Side-chain changes in a minibinder against an Alicyclobacillus methyltransferase

Target, 16S rRNA (Guanine966-N2)-methyltransferase from Alicyclobacillus: MRVIAGLWRGHPLQSPPGDFARPTTDRVKESMFHLLGPSSPRDTVLDLFAGSGALGIEALSRGAPEAIFADVHPVSLSIVRTNLARLRAEQSVQVWKSDWQKTLCRVLQEERKLSWIFVDPPYAKGLWLPILEWVASHPLHFAKMILESPKQVQLPEQIGRIEMKKNRVYGDIAVTVYEPVAIEEMG

Starting minibinder, 68 residues: SNIDEADMQLLLRIMRYLSADLAAEYGGNQSEEALRLFIEFLKDVYPGRYSEADYELIRRRYREYVRQ

Modelled complex:
Amino acid sequence: MRVIAGLWRGHPLQSPPGDFARPTTDRVKESMFHLLGPSSPRDTVLDLFAGSGALGIEALSRGAPEAIFADVHPVSLSIVRTNLARLRAEQSVQVWKSDWQKTLCRVLQEERKLSWIFVDPPYAKGLWLPILEWVASHPLHFAKMILESPKQVQLPEQIGRIEMKKNRVYGDIAVTVYEPVAIEEMG
Amino acid sequence: SNIDEADMQLLLRIMRYLSADLAAEYGGNQSEEALRLFIEFLKDVYPGRYSEADYELIRRRYREYVRQ
């Protein structure tokens, strides 16, 4: 896998080998960033299931001022740190050994403002709806949340304070963008 | 086994980086802890990808690697 665009375009990223290591491919990663739109993020991006850090690193390459990489596995965090060191990107980064719920609680408690939240959880654990429900019920400040899921997973068009803005299918996976509902009343 | 030599060499390097990270945080030799955490990671992230024979091969190769 490689950085696709921005400051580090073309630089290779370390990831575990294997055919079943089907995290975000270069094509899917390009499509995710296309769906996020042309504007660079103005605030922190959160890579909630960092893995190799490919999504958060791509966001930094495209101008994100800071990225938080969270994962429960020390192996994943070691890979993230290795990739960041090769890019000399350590100053714009936080690396948290933390599950998704503790991570979101910490962001909320610290009153952090997020541009993008990347949600690419392990498929076997069925975490998409629990994460959406948590975000819908807490006053987390973010502009966009982008999820990768199997195409068969059905996600709500709206749940509380968040609504689906985009949903695209790429082979067997879907990419979905949620945003907070507009606060202004229409009447 | 289903692990070719190029992939094996990559896995061994990742475990060495993990061992160094753990040693920097907790001190001492962390090679066996790195191996334990790496096998747990493979089982959690890639369920069904590796057999028990694959895990034993990884353990054997890593322990040989660390002795060098």

The site joined two stretches of the target, one around Pro17 and Phe20, the other running onward from His73. On the binder's first helix, Leu10 and Leu11 met target Pro17, while Ile14, Tyr17, Leu18 and Asp21 faced the target helix bearing Pro74, Ser78, Ile79 and Thr82. The binder's second helix covered target Pro16, His73, Pro74 and Val75, and its loop residue Tyr46 rested on target Phe20.

All structures and binding effects here were computed rather than measured, and may be mistaken. Each mutant was made from the best binder so far, called the reference, and compared with it.

Mutant 1. The modeled complex suggested that Asp7→Tyr left binding about unchanged. On the first helix, the aspartate had only grazed target Gly18, whereas the ring lay against target Pro17, which binder Phe41 now also reached. These extra contacts brought no evident benefit, and the starting design remained the reference.

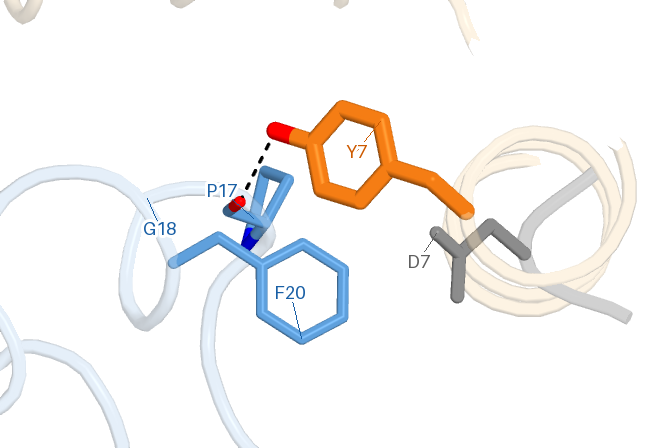
Asp7→Tyr, with the old side chain in gray, the new one in orange, and target Pro17, Gly18 and Phe20 in blue. These views use one predicted model apiece and draw its polar contacts as dashes; a bond that most other predictions lack is treated as absent in the text.

Mutant 2. With Leu10→Phe + Asp21→Gln, engagement with the target was predicted to be impaired. The leucine had rested on target Pro17, and the aspartate had hydrogen-bonded to target Ser78. The mutant could not be placed reliably, and either the added bulk or a disturbed hydrogen bond might have been responsible. Neither mutation was kept.

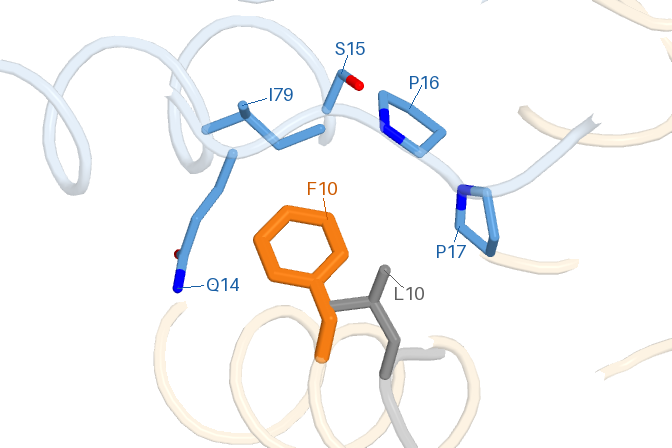
Leu10→Phe beside target Gln14, Pro16, Pro17 and Ile79.

Mutant 3. For Asp44→Tyr, the computed change in binding was a large decrease, and the mutation was dropped. This second-helix aspartate had formed a hydrogen bond with target His73. No trustworthy pose emerged for the tyrosine, but a bulky neutral ring plausibly could not replace a short carboxylate as the histidine's partner.

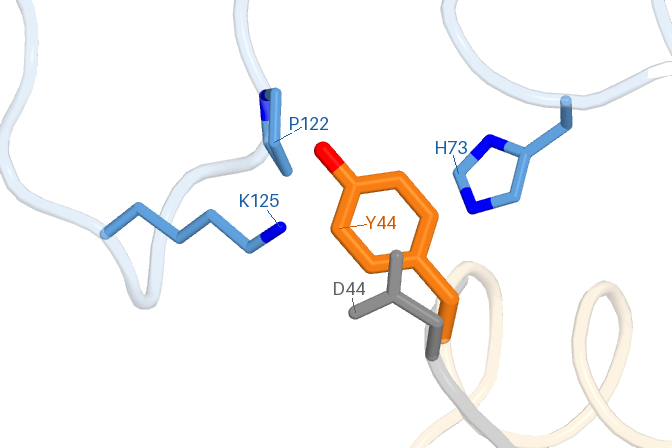
Asp44→Tyr laid onto the earlier design's pose, near target His73, Pro122 and Lys125.

Mutant 4. Upon Asp21→Ser, the complex was predicted to form less readily, so the aspartate stayed. It had both touched and hydrogen-bonded to target Ser78; the serine's placement was uncertain. Serine can form hydrogen bonds too, so the aspartate's reach or charge may have mattered. Charge would also fit mutant 2, with its neutral glutamine.

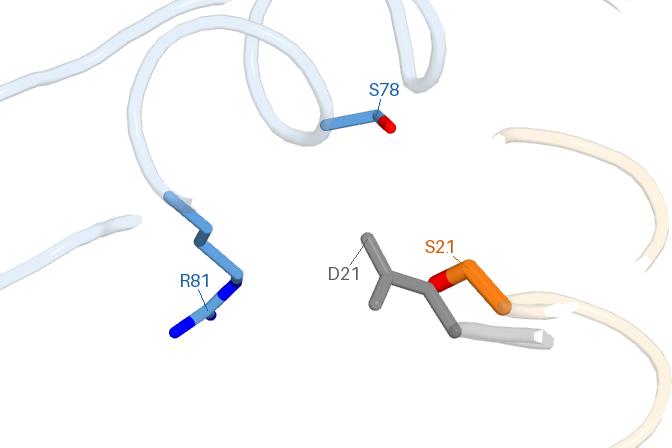
Asp21→Ser with target Ser78 and Arg81.

Mutant 5. Introducing Asp7→Val + Leu10→Tyr gave no real shift in predicted binding. The tyrosine preserved the leucine's contact with target Pro17, reached target Phe20 and hydrogen-bonded to the backbone of target Ser15. The valine merely brushed that same Phe20. The richer contacts did not explain the flat result, and the pair was set aside.

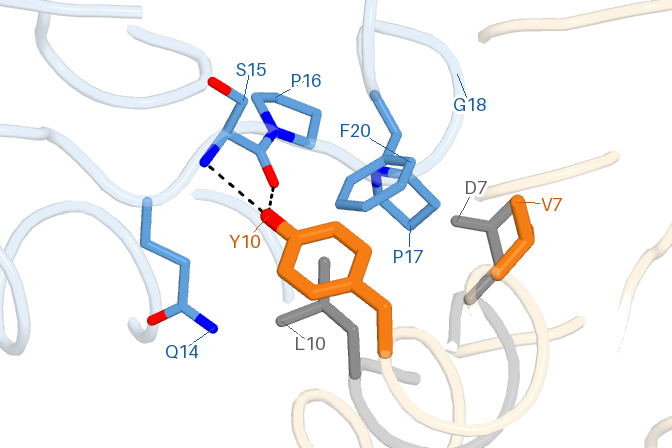
Asp7→Val + Leu10→Tyr near target Ser15, Pro17, Gly18 and Phe20.

Mutant 6. The affinity of the Phe41→Tyr mutant was estimated to be close to that of the reference. This second-helix ring still lay on target His73 and Val75, while trading target Pro16 for Pro17. The shared aromatic ring apparently did the work, and phenylalanine was retained.

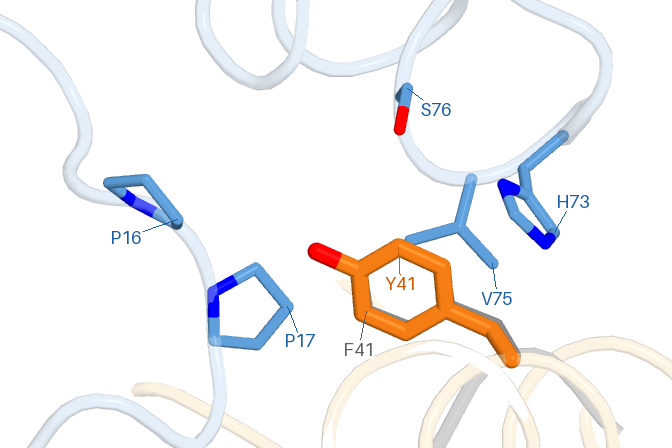
Phe41→Tyr among target Pro16, Pro17, His73 and Val75.

Mutant 7. Modeling suggested that Arg49→Leu neither tightened nor loosened binding appreciably. In the binder's loop, arginine had skimmed target Gly18 and Phe20, and leucine settled against the latter. This nonpolar contact was perhaps too peripheral to matter, and the reference stood.

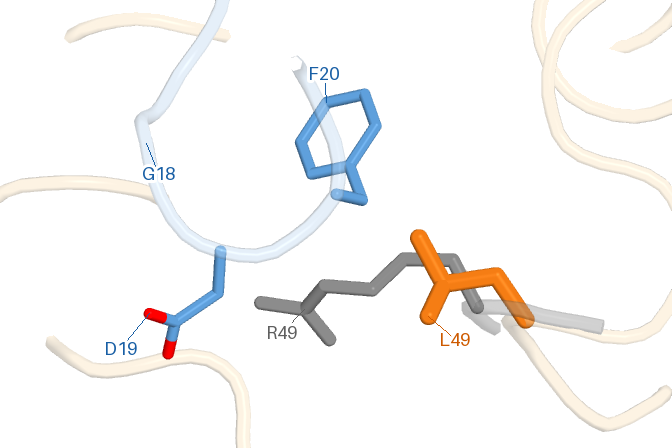
Arg49→Leu beside target Gly18, Asp19 and Phe20.

Mutant 8. When the binder took on Leu18→Glu + Arg49→Phe, its predicted engagement was severely impaired, and both mutations were discarded. The leucine had nestled against target Pro74 and Ser78, while the arginine had made only glancing contact. Burying a charge in the leucine's place would probably be costly, but with paired mutations and no dependable structure, the cause remained open.

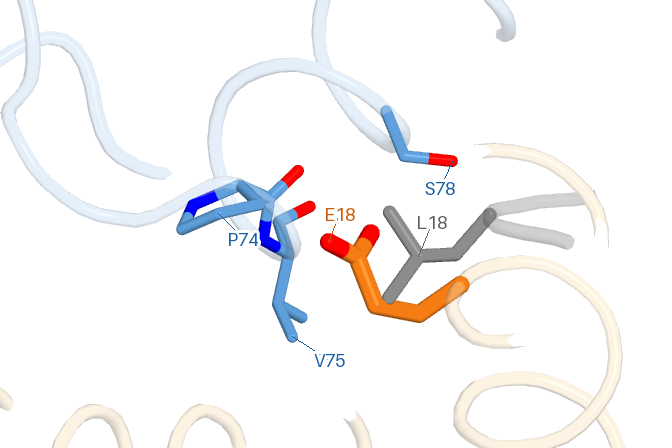
Leu18→Glu facing target Pro74, Val75 and Ser78.

Mutant 9. The computed effect of Phe38→Lys + Tyr46→Leu was a large decrease in binding. The original rings had covered target Val75 and Phe20, respectively, and the mutant's arrangement was unresolved. Lysine brought charge to a nonpolar contact and leucine offered less surface than tyrosine, so either could have contributed. Neither was carried forward.

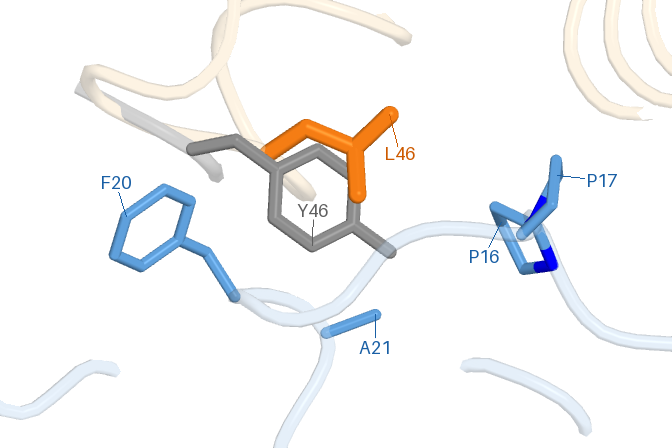
Tyr46→Leu laid onto the earlier design's pose, with target Pro16, Pro17, Phe20 and Ala21.

Mutant 10. After Phe38→Trp, the complex was expected to form less readily, and phenylalanine stayed. Tryptophan kept an aromatic ring at the position facing target Val75, yet yielded no convincing pose. The space there may have suited the smaller ring, making shape as important as hydrophobicity.

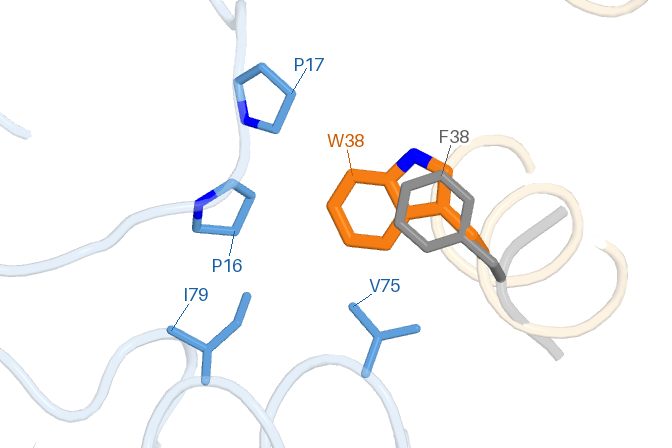
Phe38→Trp among target Pro16, Pro17, Val75 and Ile79.

Mutant 11. Introducing Leu18→Ser brought a decline in predicted binding, leaving the reference unchanged. The new geometry was uncertain, but a small polar side chain probably could not cover target Pro74 and Ser78 as leucine had. A need for nonpolar bulk here would also fit mutant 8.

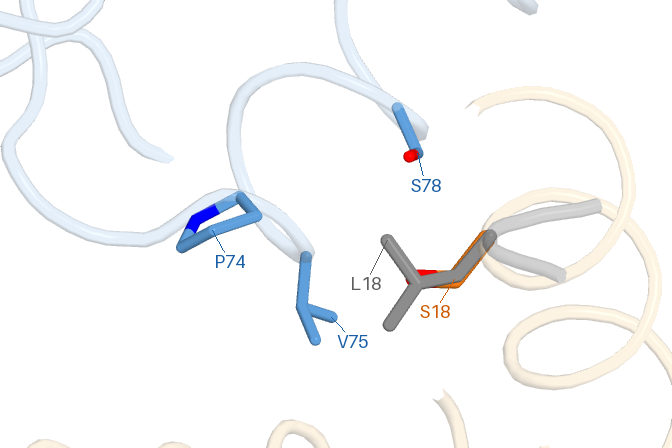
Leu18→Ser with target Pro74, Val75 and Ser78.

Mutant 12. The affinity of Asp7→Glu + Arg13→Glu was estimated to be higher than that of the reference, which it replaced. On the first helix, Arg13 had lacked a stable partner on the target, whereas Glu13 lay against target Thr82 and formed a salt bridge with target Arg86. Binder Glu7 made no lasting contact, so the charge reversal seemed the likelier cause, though it was not tested alone. The binder also shifted: its Tyr17 gained target Ser78, Arg81 and Ala85, its Leu11 left target Pro17, and target Ser78 lost its contact with binder Leu18 and its hydrogen bond to binder Asp21.

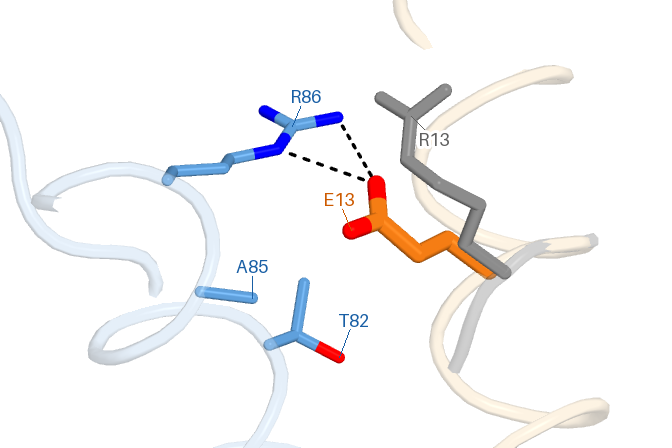
Arg13→Glu near target Thr82, Ala85 and Arg86, with the old binder laid onto the new pose.

Mutant 13. The modeled complex suggested that Tyr17→Asn tightened binding, and this mutant became the reference. The ring had spread across target Ser78, Arg81, Thr82 and Ala85; asparagine instead hydrogen-bonded to that threonine. The pose moved again, returning binder Leu11 to target Pro17 and binder Leu18 to target Ser78, now with a backbone hydrogen bond. Salt bridges from binder Asp21 and Glu25 to target Arg81 and Lys97, respectively, were lost. The smaller side chain may have let the helix seat better, outweighing those losses.

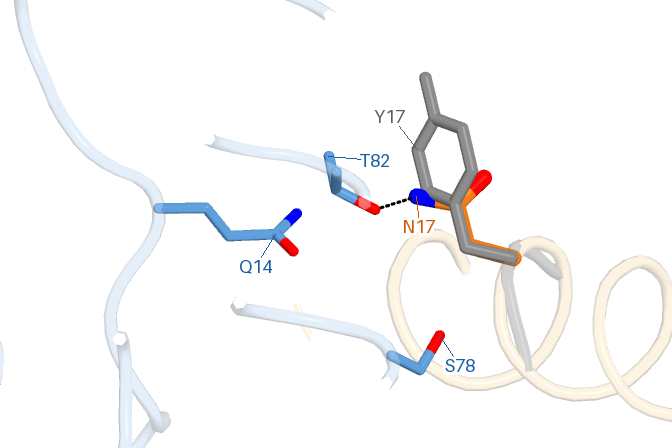
Tyr17→Asn near target Gln14, Ser78 and Thr82, with the old binder laid onto the new pose.

Mutant 14. With Tyr50→Leu, engagement was predicted to be preserved. The loop tyrosine had scarcely reached target Pro17, while leucine leaned on target Phe20, as binder Leu11 and Tyr46 now did too. As in mutant 7, more contact with that ring brought no clear advantage, and the mutation was not kept.

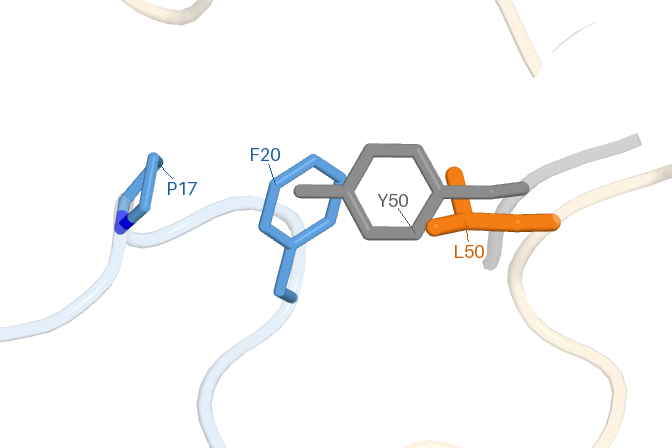
Tyr50→Leu beside target Pro17 and Phe20.

Mutant 15. For Leu11→Met, the computed change in binding was an increase, and the mutation was kept. Both side chains rested on target Pro17. Elsewhere, binder Ile14 gained target Gln14, and binder Asp44 lost some close contact with target His73. Flexible methionine may have fitted the proline better, but the contacts alone did not explain the gain.

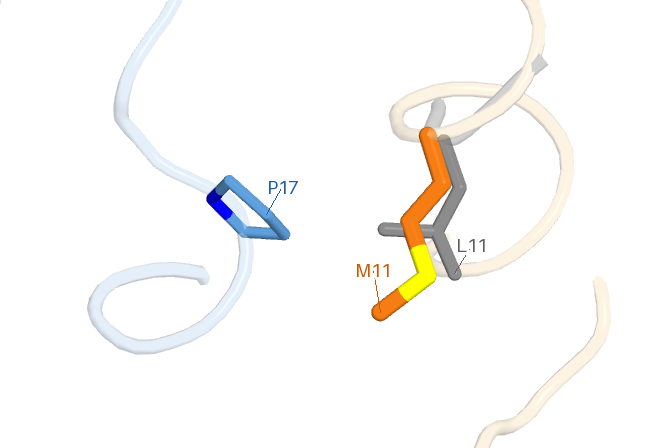
Leu11→Met against target Pro17.

The best design overall was mutant 15, which carried Asp7→Glu + Leu11→Met + Arg13→Glu + Tyr17→Asn. It was predicted to bind far better than the start, and its interface was modeled with confidence.

Final sequence: SNIDEAEMQLMLEIMRNLSADLAAEYGGNQSEEALRLFIEFLKDVYPGRYSEADYELIRRRYREYVRQ

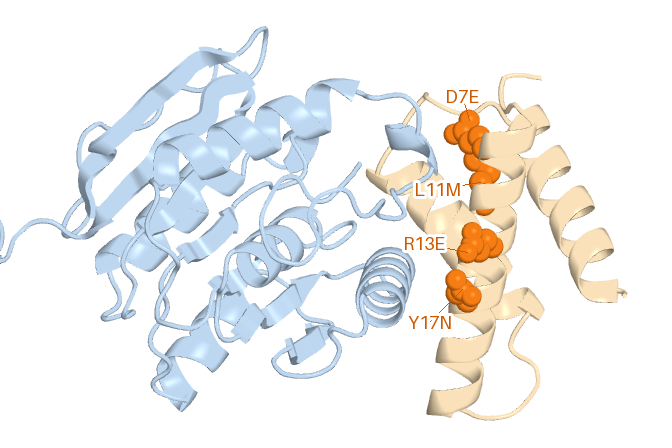
The whole final complex, with the target in pale blue, the binder in pale orange, and side chains that differ from the start as orange spheres.

Against this target, the predictions favored a nonpolar center on the binder: Leu10, Met11 and Ile14 around target Pro17, and Leu18, Leu37, Phe38 and Phe41 over target Pro74 and Val75. Around it they favored well-matched polar groups, with binder Glu13 opposite target Arg86, and binder Asn17, Asp21 and Asp44 hydrogen-bonded in the final model to target Thr82, Ser78 and His73, respectively. The binder's loop tyrosines, Tyr46 and Tyr50, added hydrogen bonds to target Asp19 and the backbone of target Gly18.

Tyrosine at binder position 7 or 41 and leucine at 49 or 50 were tolerated without predicted gain. The changes to avoid were serine at 18 or 21, a larger ring at 38 and especially tyrosine at 44. Charged residues at 18 or 38 also looked unfavorable, although that evidence came only from paired mutations.